# Designing a minibinder against a Roseburia RelE/ParE toxin

Our target is a type II toxin-antitoxin system RelE/ParE family toxin from Roseburia inulinivorans.

Target sequence: MFKIIFYEDKNGKCELQRYLIELKRKADNGNKNARINLNKIVAYIDMLEEMGTRIGEPITKHLYGEIWELRPQGNRILYAYYENDTFILLHHFKKKTRKTPKRELEKAVNNLQDYRERMEK

Starting binder: DEEDKSSFKFFKNEKQMKEVAKVLGRILLKQAQKQYYSNKDKKGKMTADDALEFLDEFFEGFDEEGVNTEERKKFFELTKKYMLEEFEEEQ

Predicted complex (target, then binder):
Amino acid sequence: MFKIIFYEDKNGKCELQRYLIELKRKADNGNKNARINLNKIVAYIDMLEEMGTRIGEPITKHLYGEIWELRPQGNRILYAYYENDTFILLHHFKKKTRKTPKRELEKAVNNLQDYRERMEK
Amino acid sequence: DEEDKSSFKFFKNEKQMKEVAKVLGRILLKQAQKQYYSNKDKKGKMTADDALEFLDEFFEGFDEEGVNTEERKKFFELTKKYMLEEFEEEQ
């Protein structure tokens, strides 16, 4: 079992949490695509919590350095291992291309660095 | 470990695939139940067919960046098997 942490910026804002709240609202109002999307994201996070990176493709994939990717259809969640059996969900974006854009990877790297600096002080 | 491990691209071997499928099957059953019983239009107990409908929906458009279609089909069937076994144990 692993611990899952949602990255929050210095103002306490979490992009992924806000997105999930909006998906839930749409699903509760009868939006089928939002419901399915929410179900996939939640299941993939739960699998990461239970198994870590042992899940394998097509569910998760190593990208670069410390950065891994959860791949719930239509969405990508970039994450990294942090000490003590913990994964940090660093950045979410909607999939628009087959290959993860460099800008999204850079965002995850920057968020991981921000997290380390704030926790190591 | 399985003797034909060379046919797998995503999973290390068949043992790992089964382990992942079992966990996913349990997770999906819980989601299916939560969705079913929160729906005011549904009457009575969730059936195996309801659980299968949820599973099919979940795997619809499963990410295709990997190319091993046979491995994906086997993973789907294992996930289905384990989900239904868990469902039957709960009856």

Every structure and effect we look at comes from a prediction model, with no measurement of binding behind it.

## F75L

We begin with F75L, which leaves predicted binding unchanged. In the binder's fourth helix, F75 rests against target I59. The smaller leucine makes no lasting contact, so that touch seems dispensable. We keep the starting design.

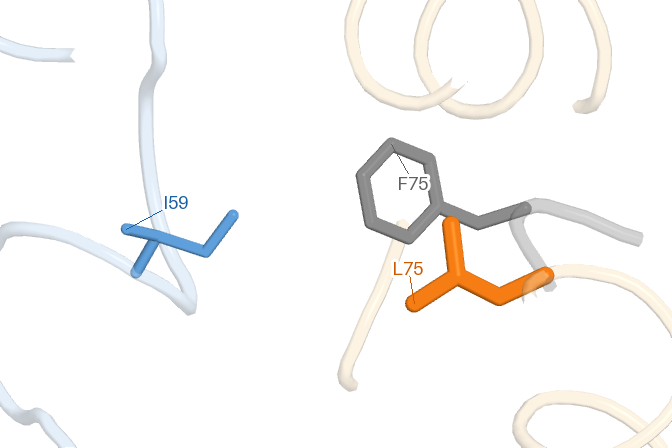
F75L beside target I59, with the old side chain in gray, the new one in orange and the target's residues in blue. Only one of the repeated predictions is pictured each time, with dashes for its possible hydrogen bonds; only those that persist from model to model count as bonds in the text.

## K18R

With K18R, the modelled interaction holds level. Neither positive side chain engages the target steadily from this spot in helix 2. Elsewhere, binder E65 picks up a salt bridge to target K95, to no evident benefit.

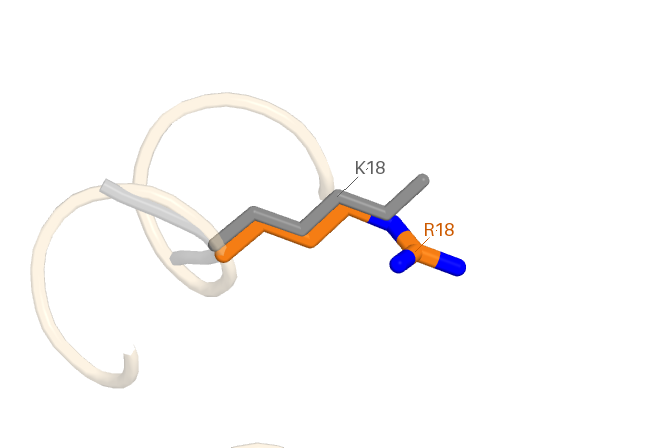
K18R, with no target residue near enough to be drawn.

## Q16D

Q16D brings neither a predicted gain nor a loss. Glutamine, also in helix 2, hydrogen bonds to the backbone of target R54. The shorter aspartate gives up that bond, which apparently matters little.

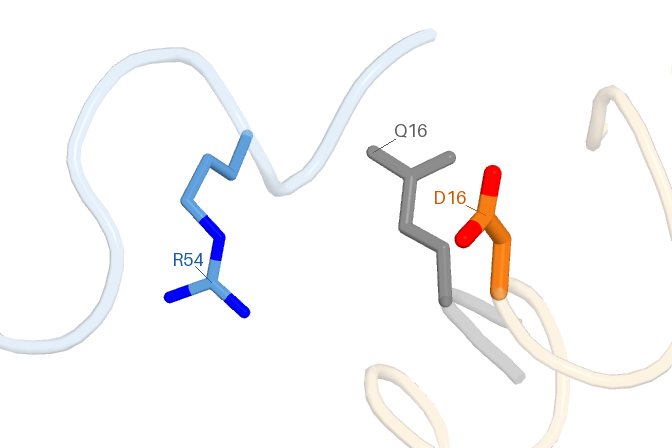
Q16D and target R54.

## L28R and E57R

Together, L28R and E57R produce a large predicted loss. Binder position 28 only grazes the target with either side chain. In helix 3, binder E57 lies against target K32 and I36 and forms a salt bridge with R35. Arginine keeps only I36, and binder F54 comes away from target N39. Placing a positive charge beside a lysine and an arginine is a plausible cause, but we cannot separate the two changes.

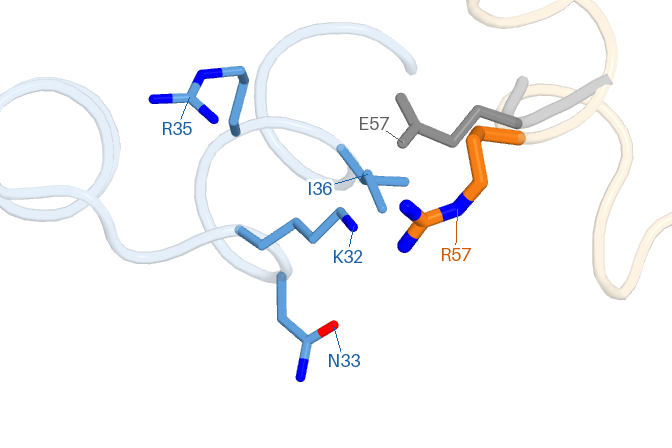
E57R with target K32, N33, R35 and I36.

## Q31Y and F58Y

When we combine Q31Y and F58Y, predicted binding stays put. Tyrosine 31 trades a hydrogen bond to the backbone of target N39 for one to D46, and leans on V42. Tyrosine 58 stays on target K40 and A43, swaps Y44 for N39 and adds a backbone hydrogen bond to K40. Binder K30 also pairs with target D46. So new contacts alone do not guarantee a gain.

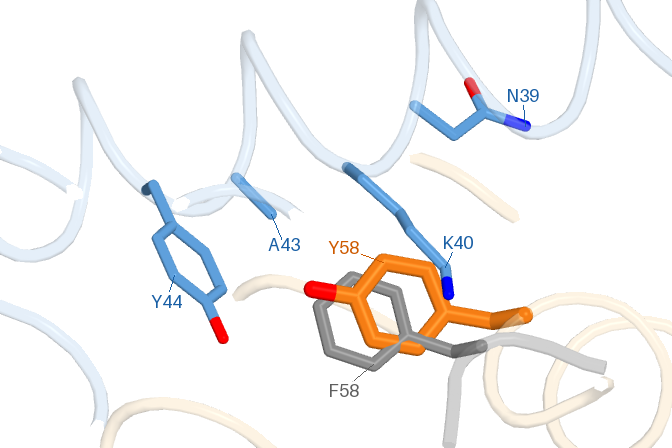
F58Y among target N39, K40, A43 and Y44.

## F62W

F62W makes the modelled interaction stronger. In the loop after helix 3, phenylalanine sits on target P58. Tryptophan instead hydrogen bonds to target Y44 and makes a backbone hydrogen bond with Q73. Its ring carries an NH that phenylalanine lacks, which may help anchor the loop. Binder Q16 also shifts its bonding from the backbone of target R54 to that of I55 and E57. We carry W62 forward in the best design so far.

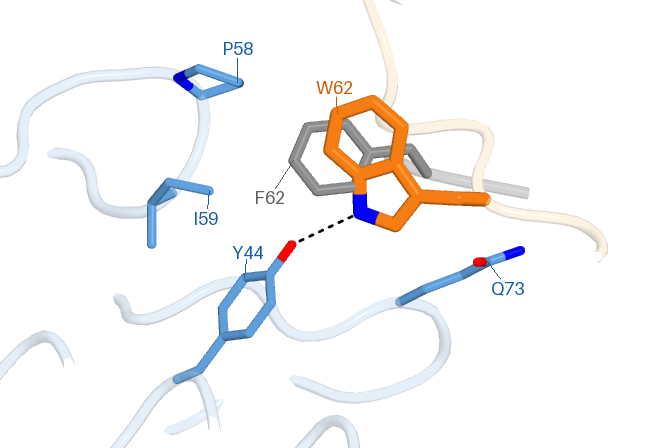
F62W with target Y44, P58, I59 and Q73.

## I27A

For I27A, we see a large predicted loss. From helix 2, isoleucine nestles against target A43, D46 and M47, whereas alanine merely brushes the first two. Binder V20, V23 and Q31 find new packing, but Q31 loses its bond to target N39 and V67 leaves target P58. The likely lesson is that this patch needs hydrophobic bulk, and the neighbours cannot replace it.

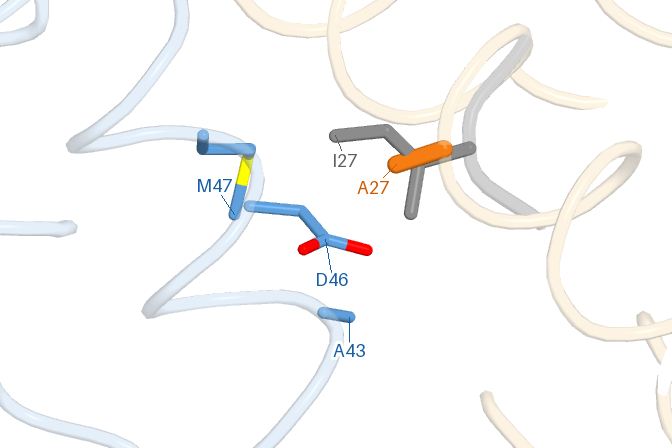
I27A facing target A43, D46 and M47.

## I27A and E60I

Pair I27A with E60I, and the modelled interaction is again far weaker. Alanine still falls short of target M47. In the binder's loop, position 60 exchanges a salt bridge with target K32 for a backbone hydrogen bond to K40. Since I27A causes a large loss by itself, we can say only that E60I does not rescue it.

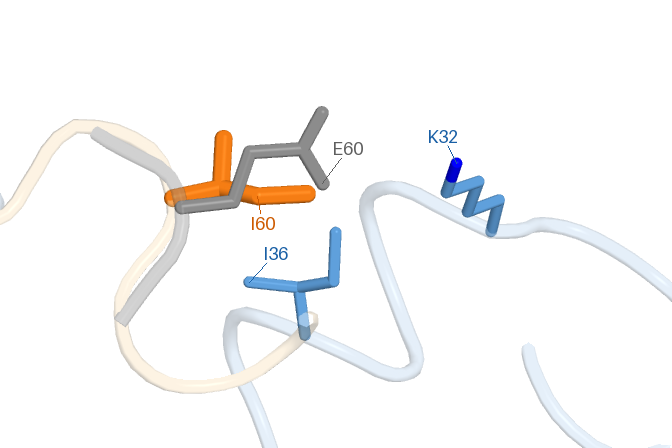
E60I near target K32 and I36.

## F58Y

On its own, F58Y makes no difference to predicted binding. Both rings lie against target K40 and A43, and tyrosine also reaches N39, while binder E64 bonds to the backbone of target Q73. This site seems to accept either aromatic, so F58 stays.

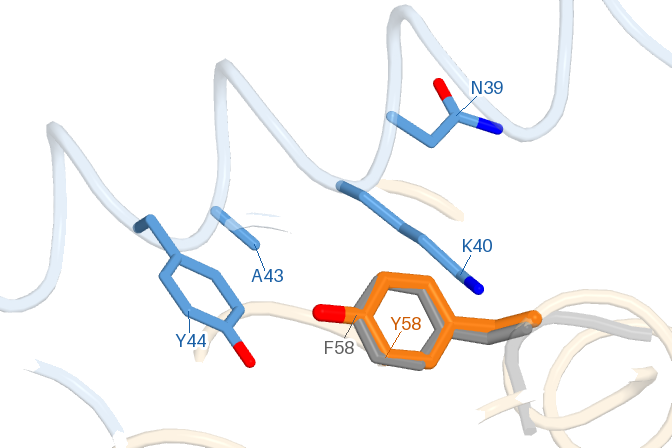
F58Y alongside target N39, K40, A43 and Y44.

## F8Y and F10G

F8Y and F10G together give a predicted gain. Both sit in the loop after the binder's first helix. F8 has no stable partner, but tyrosine lies against target R71 and R98 and hydrogen bonds to the R98 backbone. Position 10 only skims target E57 and P58, before and after.

Around them, binder S7 makes a backbone bond with target K61 and K9 settles on target E57. Further along, binder D63 makes a backbone bond with target Q73, and E65 lets go of target R76. Aromatic rings suit arginine, and glycine may let the loop bend into place, but neither change is tested alone. Both join W62 in the best design so far.

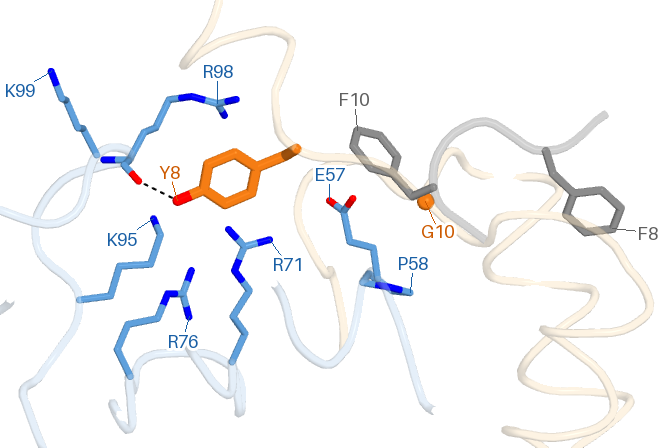
F8Y and F10G, with the old binder laid onto the new pose, among target E57, P58, R71, R76, K95, R98 and K99.

## S7D and Q16H

Predicted binding is unmoved by S7D with Q16H. At the end of helix 1, aspartate keeps the backbone bond with target K61, adds one with R71 and touches K99. Histidine 16 holds the backbone of target I55 but releases E57. The changes could be offsetting each other, or both could be neutral.

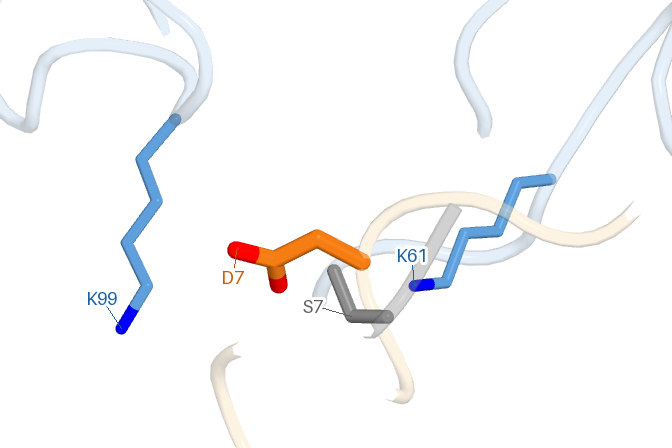
S7D next to target K61 and K99.

## Q16H

Q16H alone also leaves the modelled interaction as it was. Again the bond to target I55 survives and the one to E57 goes, and binder V20 slips off target I55. That suggests S7D had little to offset, and that position 16 is tolerant.

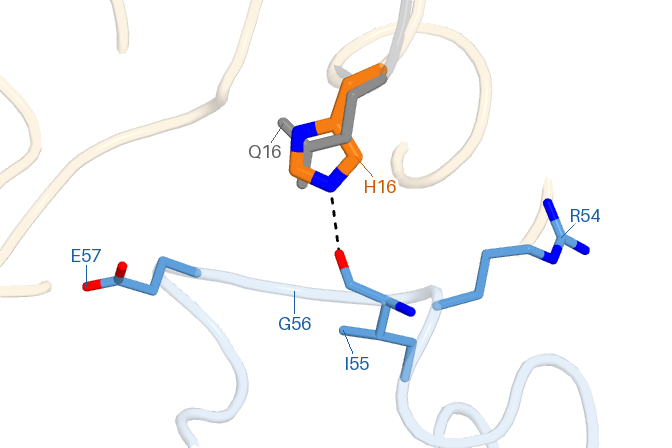
Q16H with target R54, I55, G56 and E57.

## E65D

The predicted effect of E65D is neutral. In the loop after helix 3, either acid forms salt bridges with target K95 and R98 and rests on R98. Those long, flexible partners can probably accommodate the shorter side chain.

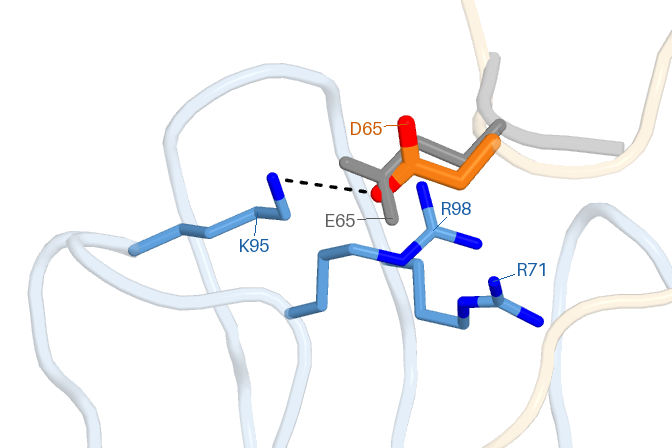
E65D near target R71, K95 and R98.

## E60I and E65D

With E60I and E65D, there is no predicted gain or loss. Isoleucine 60 drops the salt bridge to target K32, lies on I36 and makes a backbone bond with K40. Aspartate 65 now pairs with target R71 and K95. Notice that binder S7 loses target K61 and Y8 loses R71 and R98, at no net cost. That should make us wary of crediting the earlier gain to those contacts alone.

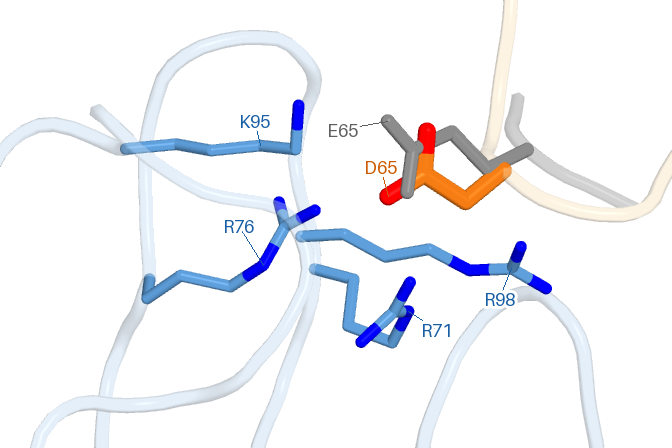
E65D with target R71, R76, K95 and R98.

## E19M

E19M keeps the modelled interaction about as strong. In helix 2, a salt bridge with target R54 gives way to hydrophobic packing on M51 and I55, perhaps an even trade. Binder V20 reaches target I59 and E65 pairs with target R71, while the same S7 and Y8 contacts disappear.

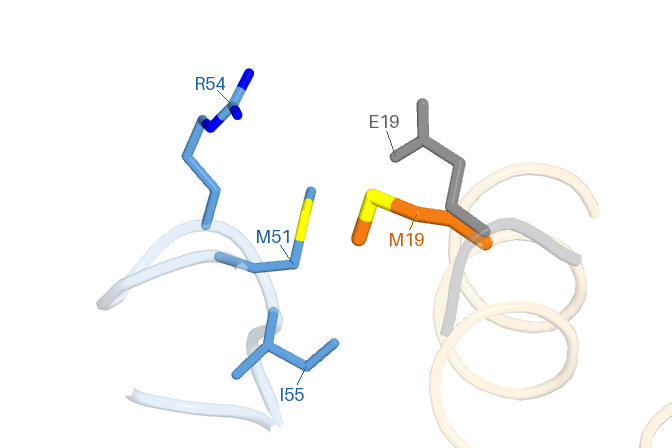
E19M beside target M51, R54 and I55.

## E19M and Q35H

Combining E19M with Q35H yields no predicted change either. Methionine behaves as before, with the same shifts elsewhere. Further along helix 2, Q35 only grazes target R35 and N39, and histidine leans on R35 without apparent advantage.

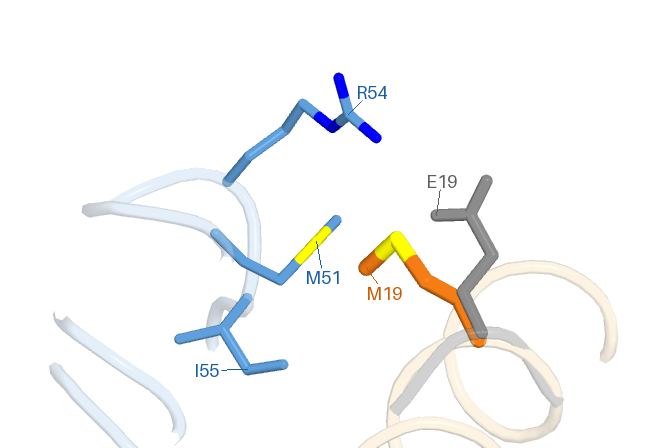
E19M, from the variant with Q35H, and target M51, R54 and I55.

## Q31E

After Q31E, predicted binding is much the same. Glutamate lacks the amide NH that can donate to the backbone of target N39, and it hardly meets that residue. Binder Q35 now hydrogen bonds to N39, which may compensate.

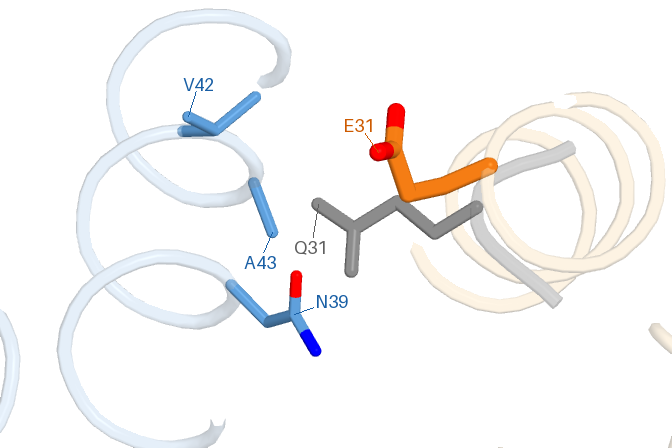
Q31E with target N39, V42 and A43.

## K9N and G10M

The modelled interaction gets far weaker with K9N and G10M. Binder K9 lies on target E57 and makes a backbone bond with it. Asparagine does neither, and methionine 10 only brushes that residue. Binder E19 and Q31 gain packing, while the S7 and Y8 contacts go, as they have in neutral variants. Losing the hold on target E57 or glycine's flexibility is therefore a likelier cause, though we cannot tell which.

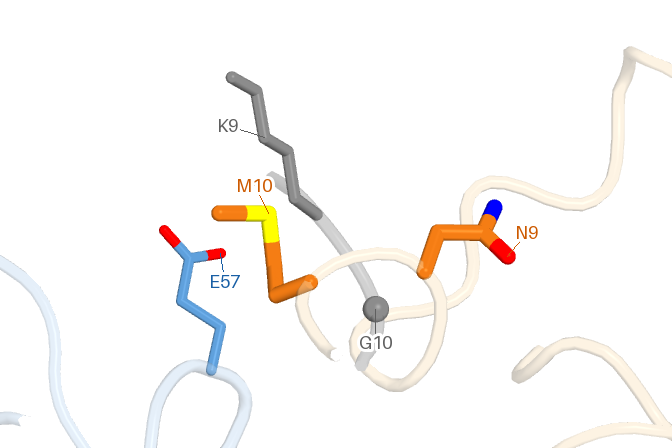
G10M and K9N near target E57, with the old binder laid onto the new pose.

## D63A

D63A leaves predicted binding where it stands. This binder loop residue bonds to target Q73 through its backbone, which alanine does equally well. The acidic side chain appears unnecessary.

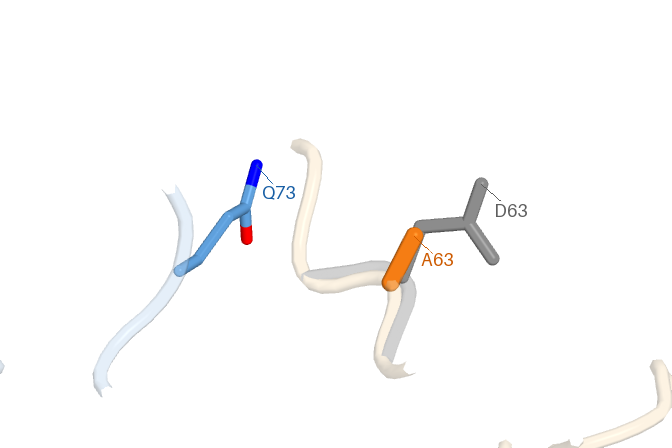
D63A and target Q73.

## What this target wants from a binder

The best design overall carries F8Y, F10G and F62W. It shows a large predicted gain over the start, and its interface is modelled with confidence.

Final binder: DEEDKSSYKGFKNEKQMKEVAKVLGRILLKQAQKQYYSNKDKKGKMTADDALEFLDEFFEGWDEEGVNTEERKKFFELTKKYMLEEFEEEQ

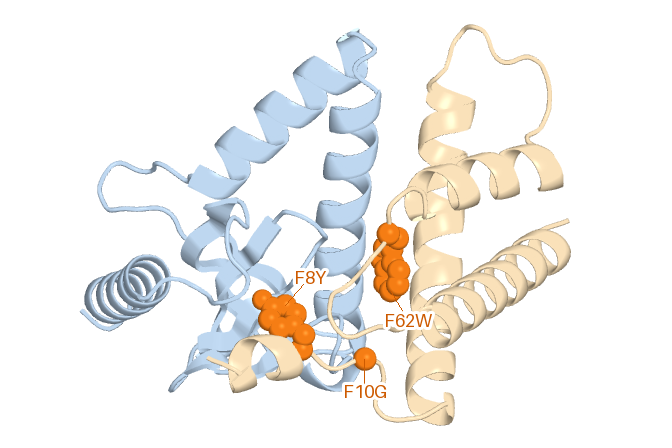
The final complex, with the target in pale blue, the binder in pale orange and the side chains that differ from the start as orange spheres.

The predictions favor a bulky hydrophobic side chain at binder position 27, against target A43 and M47. Binder V20, V23 and L24 extend that surface over target M47, M51 and I55, although we have not varied them. In the binder's loops, the predictions favor tryptophan at 62, bonding to target Y44, and the combination of Y8, K9 and G10, running past target R71, R98 and E57.

Either phenylalanine or tyrosine serves at binder 58, and either acid at 65, facing target K95 and R98. Binder positions 16, 18, 19, 31, 35, 60, 63 and 75 look tolerant of the changes tried.

What the predictions disfavor is shrinking binder I27 to alanine, replacing K9 and G10 with asparagine and methionine, and placing arginines at both 28 and 57. They suggest keeping an acid at binder 57, where it meets target R35.